# Designing a minibinder against lipoprotein LpqH

The target is lipoprotein LpqH from Mycobacteriaceae.

Target sequence: MEWGAPVQKRFRNVSAIVLIAASVGACSSTPRAAAPPPGTLPPETAQVTINDHALPETHVVKCIPLGSLTAVTIGDTAAGTKAFISNENALTAKSVDISDLGGFTGGYAENLQGAAEVTLHGYTYTIRGRADGFDTDNPSLRATDTFTIKVAC

Starting binder: MSEEEIKKKLKEIKKYLEENGDDDAAEQLLALMEIAKGSKNSYLLFKIILEYFEKRLRKRRRRR

Backbone model:
């Protein structure tokens, strides 16, 4: 389980990291890992809610950032979701695909179907909206389901 | 433009990135194409990826 290598090779050599303000001498002030701030998740963690039914958290998460785009996968092709997020102008979801989560299969696509909005708290995206699709066990039964996807990259 | 034409342009962009030593961007482009290929809305996603990389390449040319 690994969404990214530990940062040794990707050490940010930005002098602006001086802003860490790693206050001298505060080494023992956090003897245990602090709880994540409200509204956030630990790294490489996701939680999906379909029609207000919360699904278990998962660590099967992959995030691929490229400039202003971030592609996110949660779960797998049998049961999971894929999202494309852009921050080019405003933080937006370009698409969300849902495969058999909460008995629902469907999607949102900007300017095509559904609706979505995205917020970012720390490193946790919250993608919230409505998707058009169907009941996975009865595909002739069309549905519009709400979704909330929280994912920390 | 068809999905196959978009894929062809993305492969050309990938080759261009490799030839110019931007192997990280080329690998990221390939990973994005693989994710888009498995999506229900693959055409839309390939189009979004193409628009992004074409815009990025235009900015590189203008800085020459």
């Amino acid at each position: 389980m690994e969404w990214g290598a530990p940062v040794q090779k990707r050490f940010r050599n930005v002098s602006a990291i001086v802003l860490i303000a790693a206050s001298v001498g505060a080494c023992s002030s956090t003897p245990r890992a602090a709880a994540p701030p409200p509204g956030t998740l630990p790294p490489e963690t996701a939680q999906v809610t379909i029609n207000d039914h919360a699904l278990p958290e998962t660590h099967v998460v992959k995030c691929i950032p490229l400039g202003s785009l971030t592609a996110v996968t949660i779960g797998d092709t049998a049961a999971g979701t894929k999202a494309f997020i852009s921050n080019e102008n405003a933080l937006t979801a370009k698409s969300v695909d849902i495969s058999d989560l909460g008995g629902f299969t469907g999607g949102y696509a900007e300017n095509l179907q559904g609706a979505a909005e995205v917020t970012l708290h720390g490193y946790t995206y919250t993608i919230r909206g409505r998707a058009d699709g169907f009941d996975t066990d009865n595909p002739s039964l069309r549905a519009t389901d709400t979704f909330t996807i929280k994912v920390a990259c | 433009m068809s999905e196959e034409e978009i894929k062809k342009k993305l492969k050309e962009i990938k080759k261009y990135l490799e030839e110019n030593g931007d192997d990280d961007a080329a690998e990221q482009l390939l990973a994005l194409m693989e994710i888009a290929k498995g999506s229900k809305n693959s055409y839309l996603l390939f189009k979004i990826i193409l628009e992004y990389f074409e815009k990025r390449l235009r900015k590189r040319r203008r800085r020459r």

Every structure described here, and every gain, loss or lack of change in binding, is a computational estimate rather than a measurement.

## 1. Ile49Lys + Lys55Asn

Ile49Lys + Lys55Asn, both in the binder's third helix, underperforms the starting design in silico. One swap puts a charge in place of a hydrophobic side chain, and the other removes a charge. Neither design settles into a reliable position on the target, so contacts cannot explain the difference. The starting design remains the current lead.

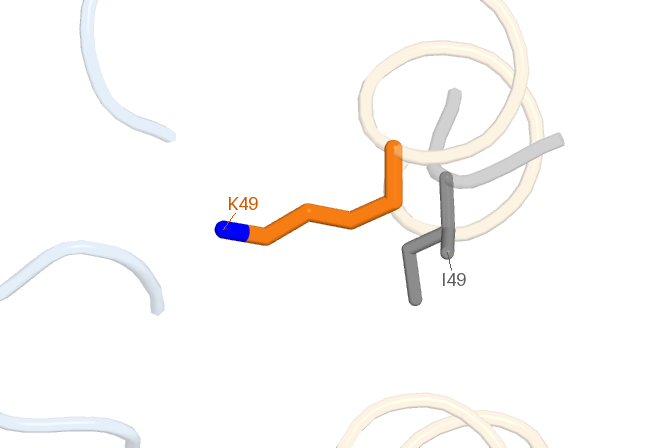
Ile49Lys, with the old binder laid onto the new pose, the old side chain gray and the new one orange; no target residue (blue in these close-ups) is near enough to draw. The close-ups each come from a single predicted structure, whose polar contacts are dashed; the discussion ignores those that don't recur across predictions.

## 2. Lys40Ser + Leu45Asn

Lys40Ser + Leu45Asn is predicted to bind far more tightly. The binder now has a defined pose. Asn45, in its third helix, rests against the target's Phe84 and hydrogen bonds to Ser95 and Asp97, while Ser40, in the preceding loop, just grazes that aspartate. An amide can pair with these polar strand residues as leucine cannot, which may help anchor the helix, though the swaps are not tested separately. Both carry forward into the new lead.

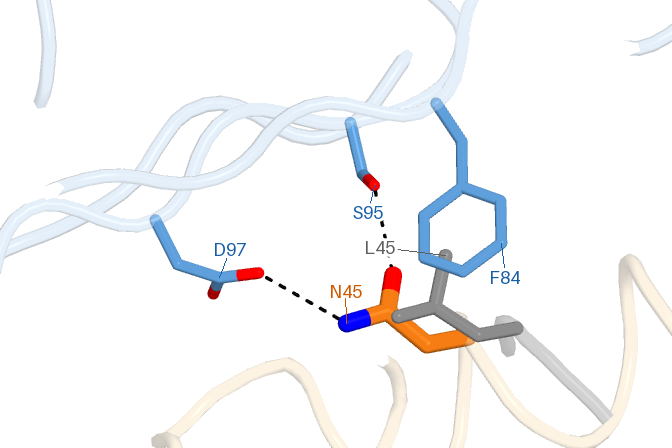
Leu45Asn beside the target's Phe84, Ser95 and Asp97.

## 3. Gln28Phe + Lys37Leu

Gln28Phe + Lys37Leu, in the binder's second helix, is expected to reduce affinity sharply. Phe28 keeps the glutamine's contact with the target's Leu66 and adds Ile64. However, the backbone hydrogen bonds from binder positions 35 and 37 to the target's Lys82 disappear. The binder's Ser39 and Asn41 also let go of the target's Asp97, although Ser40 gains a bond to it. The added packing apparently fails to offset the disturbance around the loop, and both swaps are dropped.

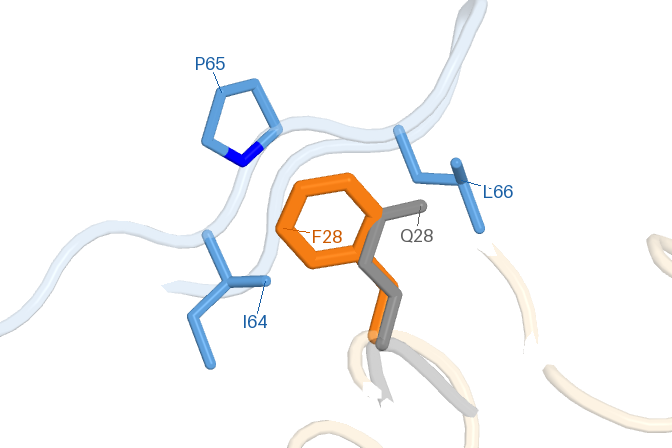
Gln28Phe with the target's Ile64, Pro65 and Leu66.

## 4. Ser39Met

Ser39Met, in the binder's loop, outperforms the current lead in silico. The serine hydrogen bonds to the target's Asp97, whereas the longer methionine lies across Lys82, Phe84 and Asp97. The binder's Ser40 now bonds to that aspartate through both backbone and side chain, and its Leu32 reaches the target's Phe84.

Broader packing probably outweighs the hydrogen bonds given up, which include two from the binder's backbone to the target's Lys82 and one from its Asn41 to the target's Asp97. Met39 joins the lead.

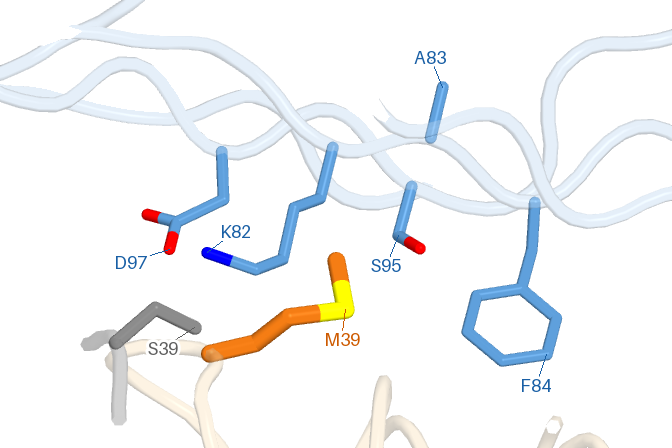
Ser39Met among the target's Lys82, Phe84, Ser95 and Asp97.

## 5. Ala36Val + Tyr52Phe

With Ala36Val + Tyr52Phe, the binder is predicted to bind much worse. Val36, in the second helix, presses on the target's Phe84, which the alanine only brushes. Phe52, in the third, keeps the target's Leu66 and Leu69 but loses Gly67. Meanwhile the binder's Gln28, Ala31 and Leu32 all leave the target's Ile64. The branched valine may lever the second helix away, though the missing tyrosine hydroxyl could also matter. Neither swap is kept.

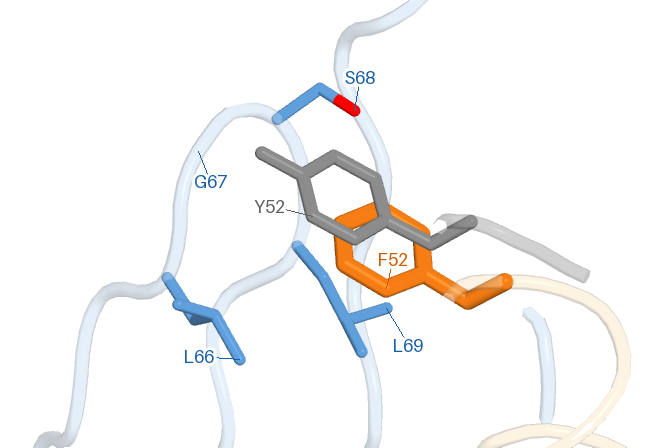
Tyr52Phe next to the target's Leu66, Gly67, Ser68 and Leu69.

## 6. Ala31Leu + Leu32Phe

Ala31Leu + Leu32Phe performs about as well as the current lead in silico. In the binder's second helix, Leu31 meets the target's Ile64 just as alanine does. Phe32 retains the leucine's partners on the target (Ile64, Leu66, Ala71 and Phe84) and adds Pro65, Leu69 and Thr70, while the binder's Gln28 loses Ile64. The patch seems to accept larger hydrophobic groups without rewarding them, so the lead stands.

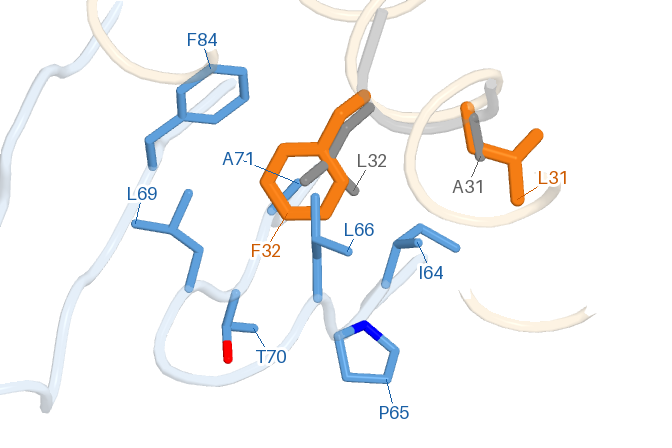
Leu32Phe and Ala31Leu against the target's Ile64, Leu66, Ala71, Phe84 and their neighbors.

## 7. Asn45Gln + Tyr52Asn

Asn45Gln + Tyr52Asn is predicted to bind more weakly. Gln45, one carbon longer, still hydrogen bonds to the target's Ser95 but no longer rests on Phe84. Asn52 gains a bond to the target's Ser68 and keeps Leu69, while giving up Leu66 and Gly67. Lost packing at either third-helix position could be responsible, and the pair is set aside.

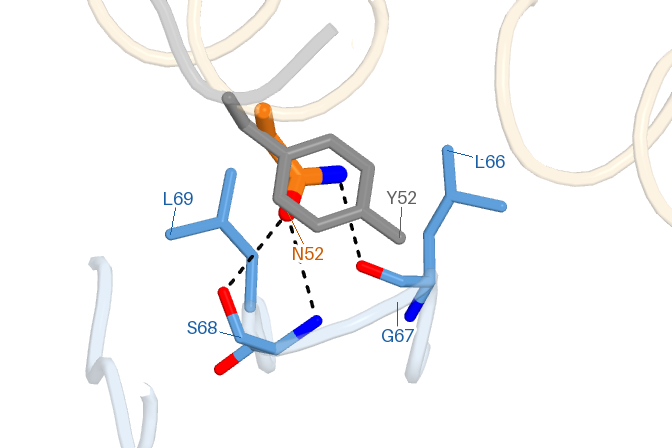
Tyr52Asn near the target's Leu66, Gly67, Ser68 and Leu69.

## 8. Leu32Phe + Tyr52Gln

Leu32Phe + Tyr52Gln underperforms the current lead in silico. Phe32 spreads over the same wider patch as in step 6. Gln52 bonds to the target's Ser68 and touches Leu69, but misses Leu66 and Gly67, and the binder's Gln28 also loses the target's Leu66. Because Phe32 is tolerated in the earlier pairing, Gln52 is the likelier cause, though it is not tested alone. The lead is unchanged.

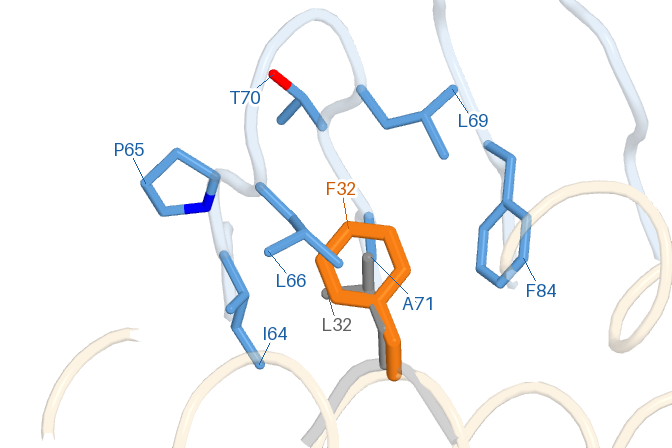
Leu32Phe with target residues including Ile64, Leu66, Leu69 and Phe84.

## 9. Ala36Gly + Met39Ala

A large drop in affinity is expected from Ala36Gly + Met39Ala. Position 36 stays at the fringe of the target's Phe84, but Ala39 abandons Lys82, Phe84 and Asp97 and only skims Ser99 and Thr105. The binder's Lys37 and Asn41 form new hydrogen bonds, yet its second helix loses contacts with the target's Ile64 and Leu66. Removing the methionine while adding a helix-weakening glycine plausibly lets the binder slip. Both swaps are discarded.

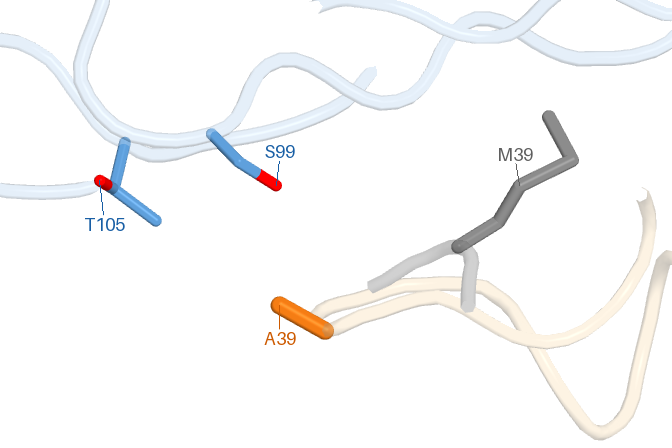
Met39Ala, with the old binder laid onto the new pose and the target's Ser99 and Thr105 drawn.

## 10. Leu32Tyr + Ile49Tyr

Leu32Tyr + Ile49Tyr is predicted to bind far worse. In the current lead, the binder's Leu32 and Ile49 converge from separate helices on the target's Phe84. With two tyrosines, no dependable pose remains. Two bulky rings with hydroxyl groups may be too much for this nonpolar spot, but there are no new contacts to confirm that. The lead keeps its leucine and isoleucine.

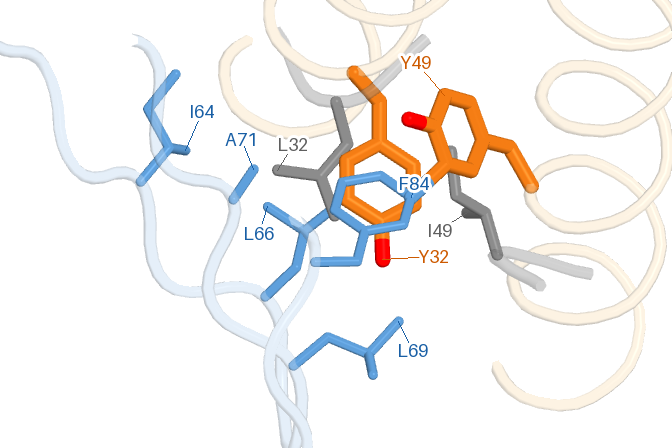
Leu32Tyr and Ile49Tyr with the target's Ile64, Leu66, Leu69, Ala71 and Phe84.

## 11. Glu51Asp + Phe53Ala

Glu51Asp + Phe53Ala, in the binder's third helix, is expected to enhance affinity. Position 51 makes no lasting target contact in either form, and Ala53 only grazes the target's Leu66, on which the phenylalanine rests. The binder's Leu29 now meets that leucine as Gln28 leaves it. The binder's Tyr52 gains packing and a hydrogen bond at the target's Ser86, and in this pose it also bonds to Glu88 and touches Leu69 and Lys94.

Removing the ring at position 53 may let the helices seat better, although a contribution from Asp51 cannot be excluded. The pair becomes part of the lead.

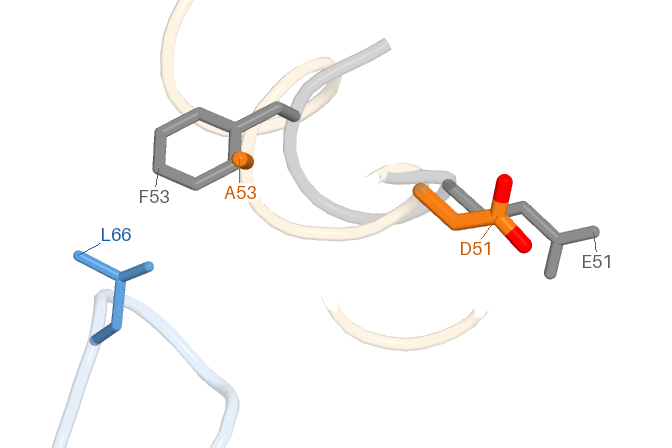
Phe53Ala and Glu51Asp, shown with the target's Leu66.

## 12. Gln28Asn + Tyr52Glu

Gln28Asn + Tyr52Glu leaves predicted affinity essentially unchanged. Asn28 stays on the target's Ile64 and adds a hydrogen bond to the backbone of Pro65. Glu52 trades the target's Ser86, Glu88 and Lys94 for Gly67 and Ser68, bonding to the latter's backbone and side chain while keeping Leu69. The new bonds may balance the lost ones, the like charge of the target's nearby Glu88, and the departure of the binder's Arg56 from the target's Leu66. Neither swap is adopted.

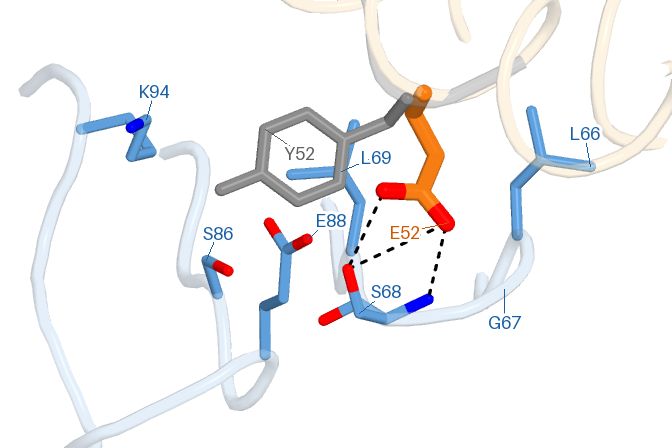
Tyr52Glu among the target's Gly67, Ser68, Leu69, Ser86, Glu88 and Lys94.

## 13. Ile48Glu + Tyr52Phe

In silico, Ile48Glu + Tyr52Phe underperforms by a wide margin. Glu48, in the third helix, keeps the target's Lys94 but loses Leu69 and sits near the like-charged Glu110. Phe52 cannot make the tyrosine's bonds to the target's Ser86 and Glu88, and touches only Ser68. Charge repulsion and lost anchoring could both contribute, and new contacts from the binder's Met39 and Leu44 to the target's Ser95 and Leu112, respectively, do not make up for them. The lead holds.

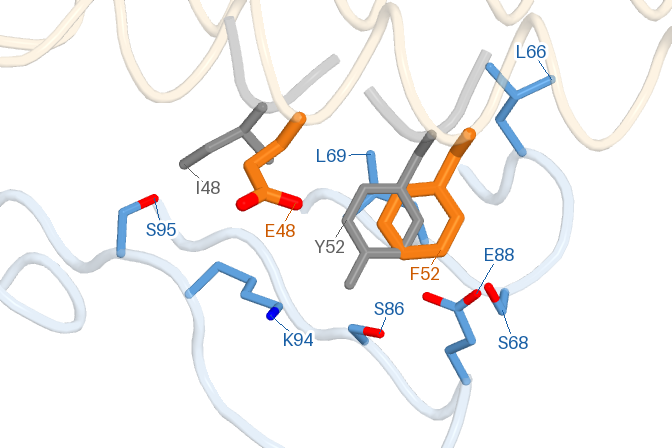
Tyr52Phe and Ile48Glu with target residues including Ser68, Leu69, Ser86, Glu88 and Lys94.

## 14. Tyr52Glu

Tyr52Glu alone is predicted to bind about as tightly as the current lead. As in step 12, the glutamate bonds to the target's Ser68 and lies against Gly67 and Leu69, close to the negative charge of Glu88. Position 52 therefore need not be aromatic, and the comparison suggests that Gln28Asn has little effect of its own. Tyr52 stays.

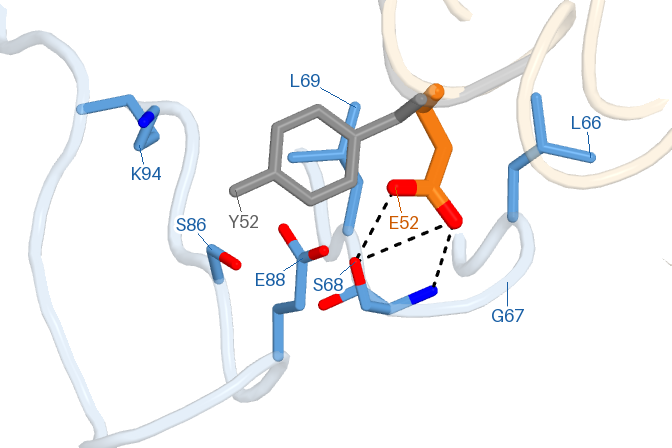
Tyr52Glu with the target's Ser68, Leu69, Ser86, Glu88 and surrounding residues.

## 15. Gln28Asn + Met39Ser

No appreciable change in affinity is expected from Gln28Asn + Met39Ser. Ser39 makes only glancing contact with the target's Lys82 and Asp97 and none with Phe84. The binder's Ser40 loses its bonds to the target's Asp97, and its Leu32 leaves the target's Phe84. In exchange, the binder's Asn45 bonds to that aspartate and Asn28 to the backbone of the target's Pro65. These bonds may compensate, which suggests that the advantage of Met39 in step 4 depends on context. The lead is retained.

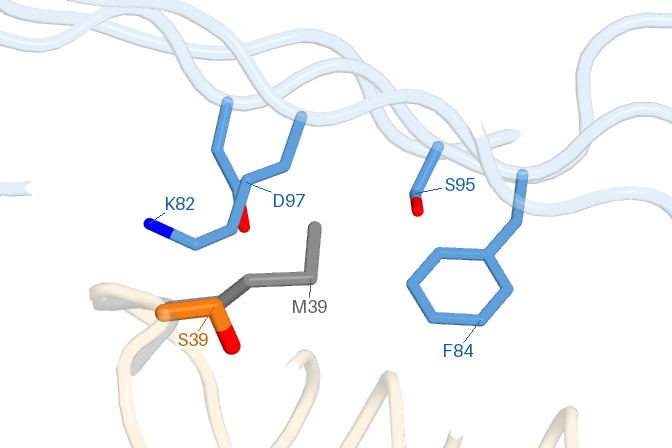
Met39Ser near the target's Lys82, Phe84, Ser95 and Asp97.

## 16. Asn45Arg + Ala53Gly

Asn45Arg + Ala53Gly is predicted to bind much more weakly. The current lead has Asn45 against the target's Phe84 and Ser95, and Ala53 at the edge of Leu66, whereas the variant has no trustworthy pose. Arginine may be too long for the asparagine's place, and glycine may loosen the third helix, but their effects cannot be separated. Neither carries forward.

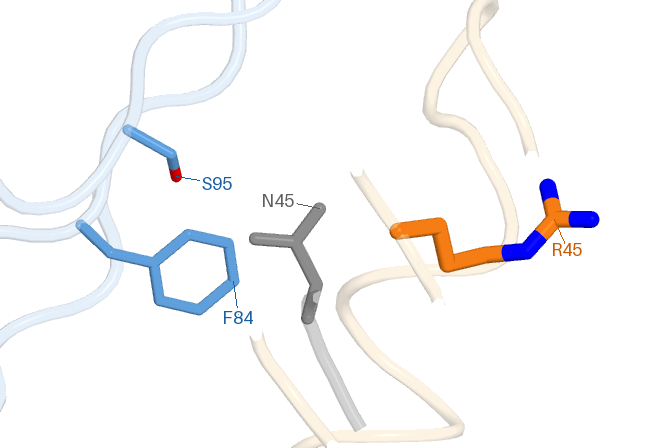
Asn45Arg with the target's Phe84 and Ser95.

## 17. Gln28Trp + Tyr52Val

Gln28Trp + Tyr52Val is expected to reduce affinity. Trp28 adds the target's Pro65 to its contact with Ile64. Val52 lies on the target's Leu66, Gly67 and Leu69 but offers no hydrogen bonds. The binder's Lys55 loses the target's Glu88, and its Asp51 comes near that like charge. The binder's Ile48 shifts from the target's Lys94 to Phe84, which its Leu32 vacates. A weaker hold on the polar edge of the site may explain the loss, and the pair is dropped.

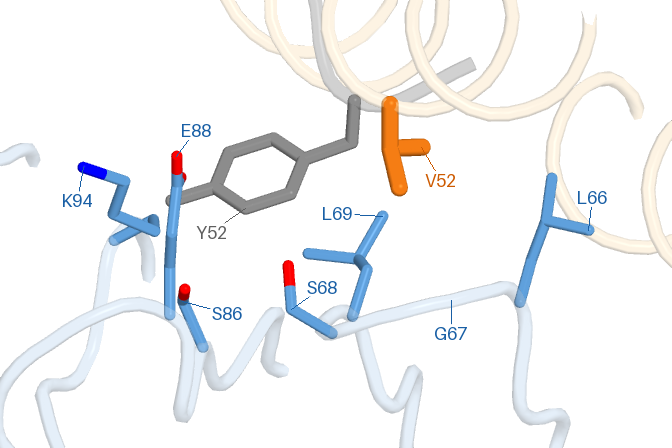
Tyr52Val beside the target's Leu66, Gly67, Leu69, Ser86, Glu88 and Lys94.

## 18. Gly38Tyr + Ser40Asn

Gly38Tyr + Ser40Asn matches the current lead in silico. Tyr38, at the end of the second helix, reaches the target's Thr77 in place of the glycine's faint contacts with Lys82 and Asp97. Asn40 preserves both of the serine's hydrogen bonds to the target's Asp97 and adds some packing there. Either small polar residue seems able to serve, and the lead does not change.

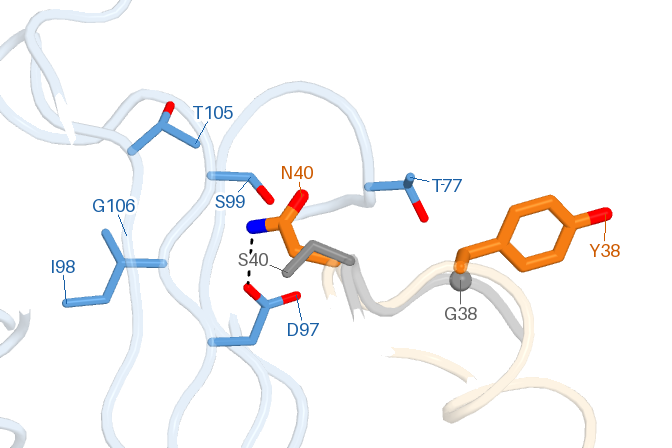
Ser40Asn and Gly38Tyr with target residues including Thr77, Asp97 and Ser99.

## What LpqH wants from a binder

The best design is the lead from step 11, carrying Ser39Met + Lys40Ser + Leu45Asn + Glu51Asp + Phe53Ala. It has a confidently modelled interface and is predicted to bind far better than the starting design.

Final binder: MSEEEIKKKLKEIKKYLEENGDDDAAEQLLALMEIAKGMSNSYLNFKIILDYAEKRLRKRRRRR

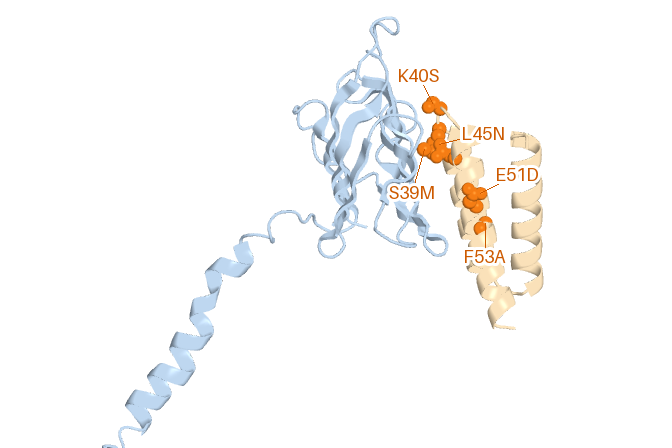
The final complex, with the target pale blue, the binder pale orange and the side chains that differ from the start as orange spheres.

The predictions favor moderately sized hydrophobic side chains over the target's strands. The binder's Leu32 spans the target's Ile64, Leu66, Ala71 and Phe84, flanked by binder residues Gln28, Leu29 and Ala31. The binder's Ile35, Met39 and Ile49 also surround the target's Phe84, and its Ile48 covers the target's Leu69 and Lys94. Methionine is favored at binder position 39, though serine is tolerated in one later pairing.

Around that core, the predictions favor hydrogen bonding. Serine or asparagine at binder position 40 holds the target's Asp97, and a compact asparagine at 45 pairs with the target's Ser95. At binder position 52, tyrosine bonds to the target's Ser86 and Glu88, with the binder's Lys55 adding a salt bridge to that glutamate. Glutamate at 52 is a comparable alternative that uses the target's Ser68. Alanine suits binder position 53, at least alongside Asp51.

The predictions disfavor designs with nonpolar residues or amides at binder position 52, longer side chains at 45, an acid at 48, large rings at 28, tyrosines at both 32 and 49, or a replacement for Ala36 or Ala53. All of these come from paired swaps, so they are cautions rather than isolated effects. Extra contacts alone bring no reliable predicted gain; the favored designs keep both helices seated and the polar anchors paired.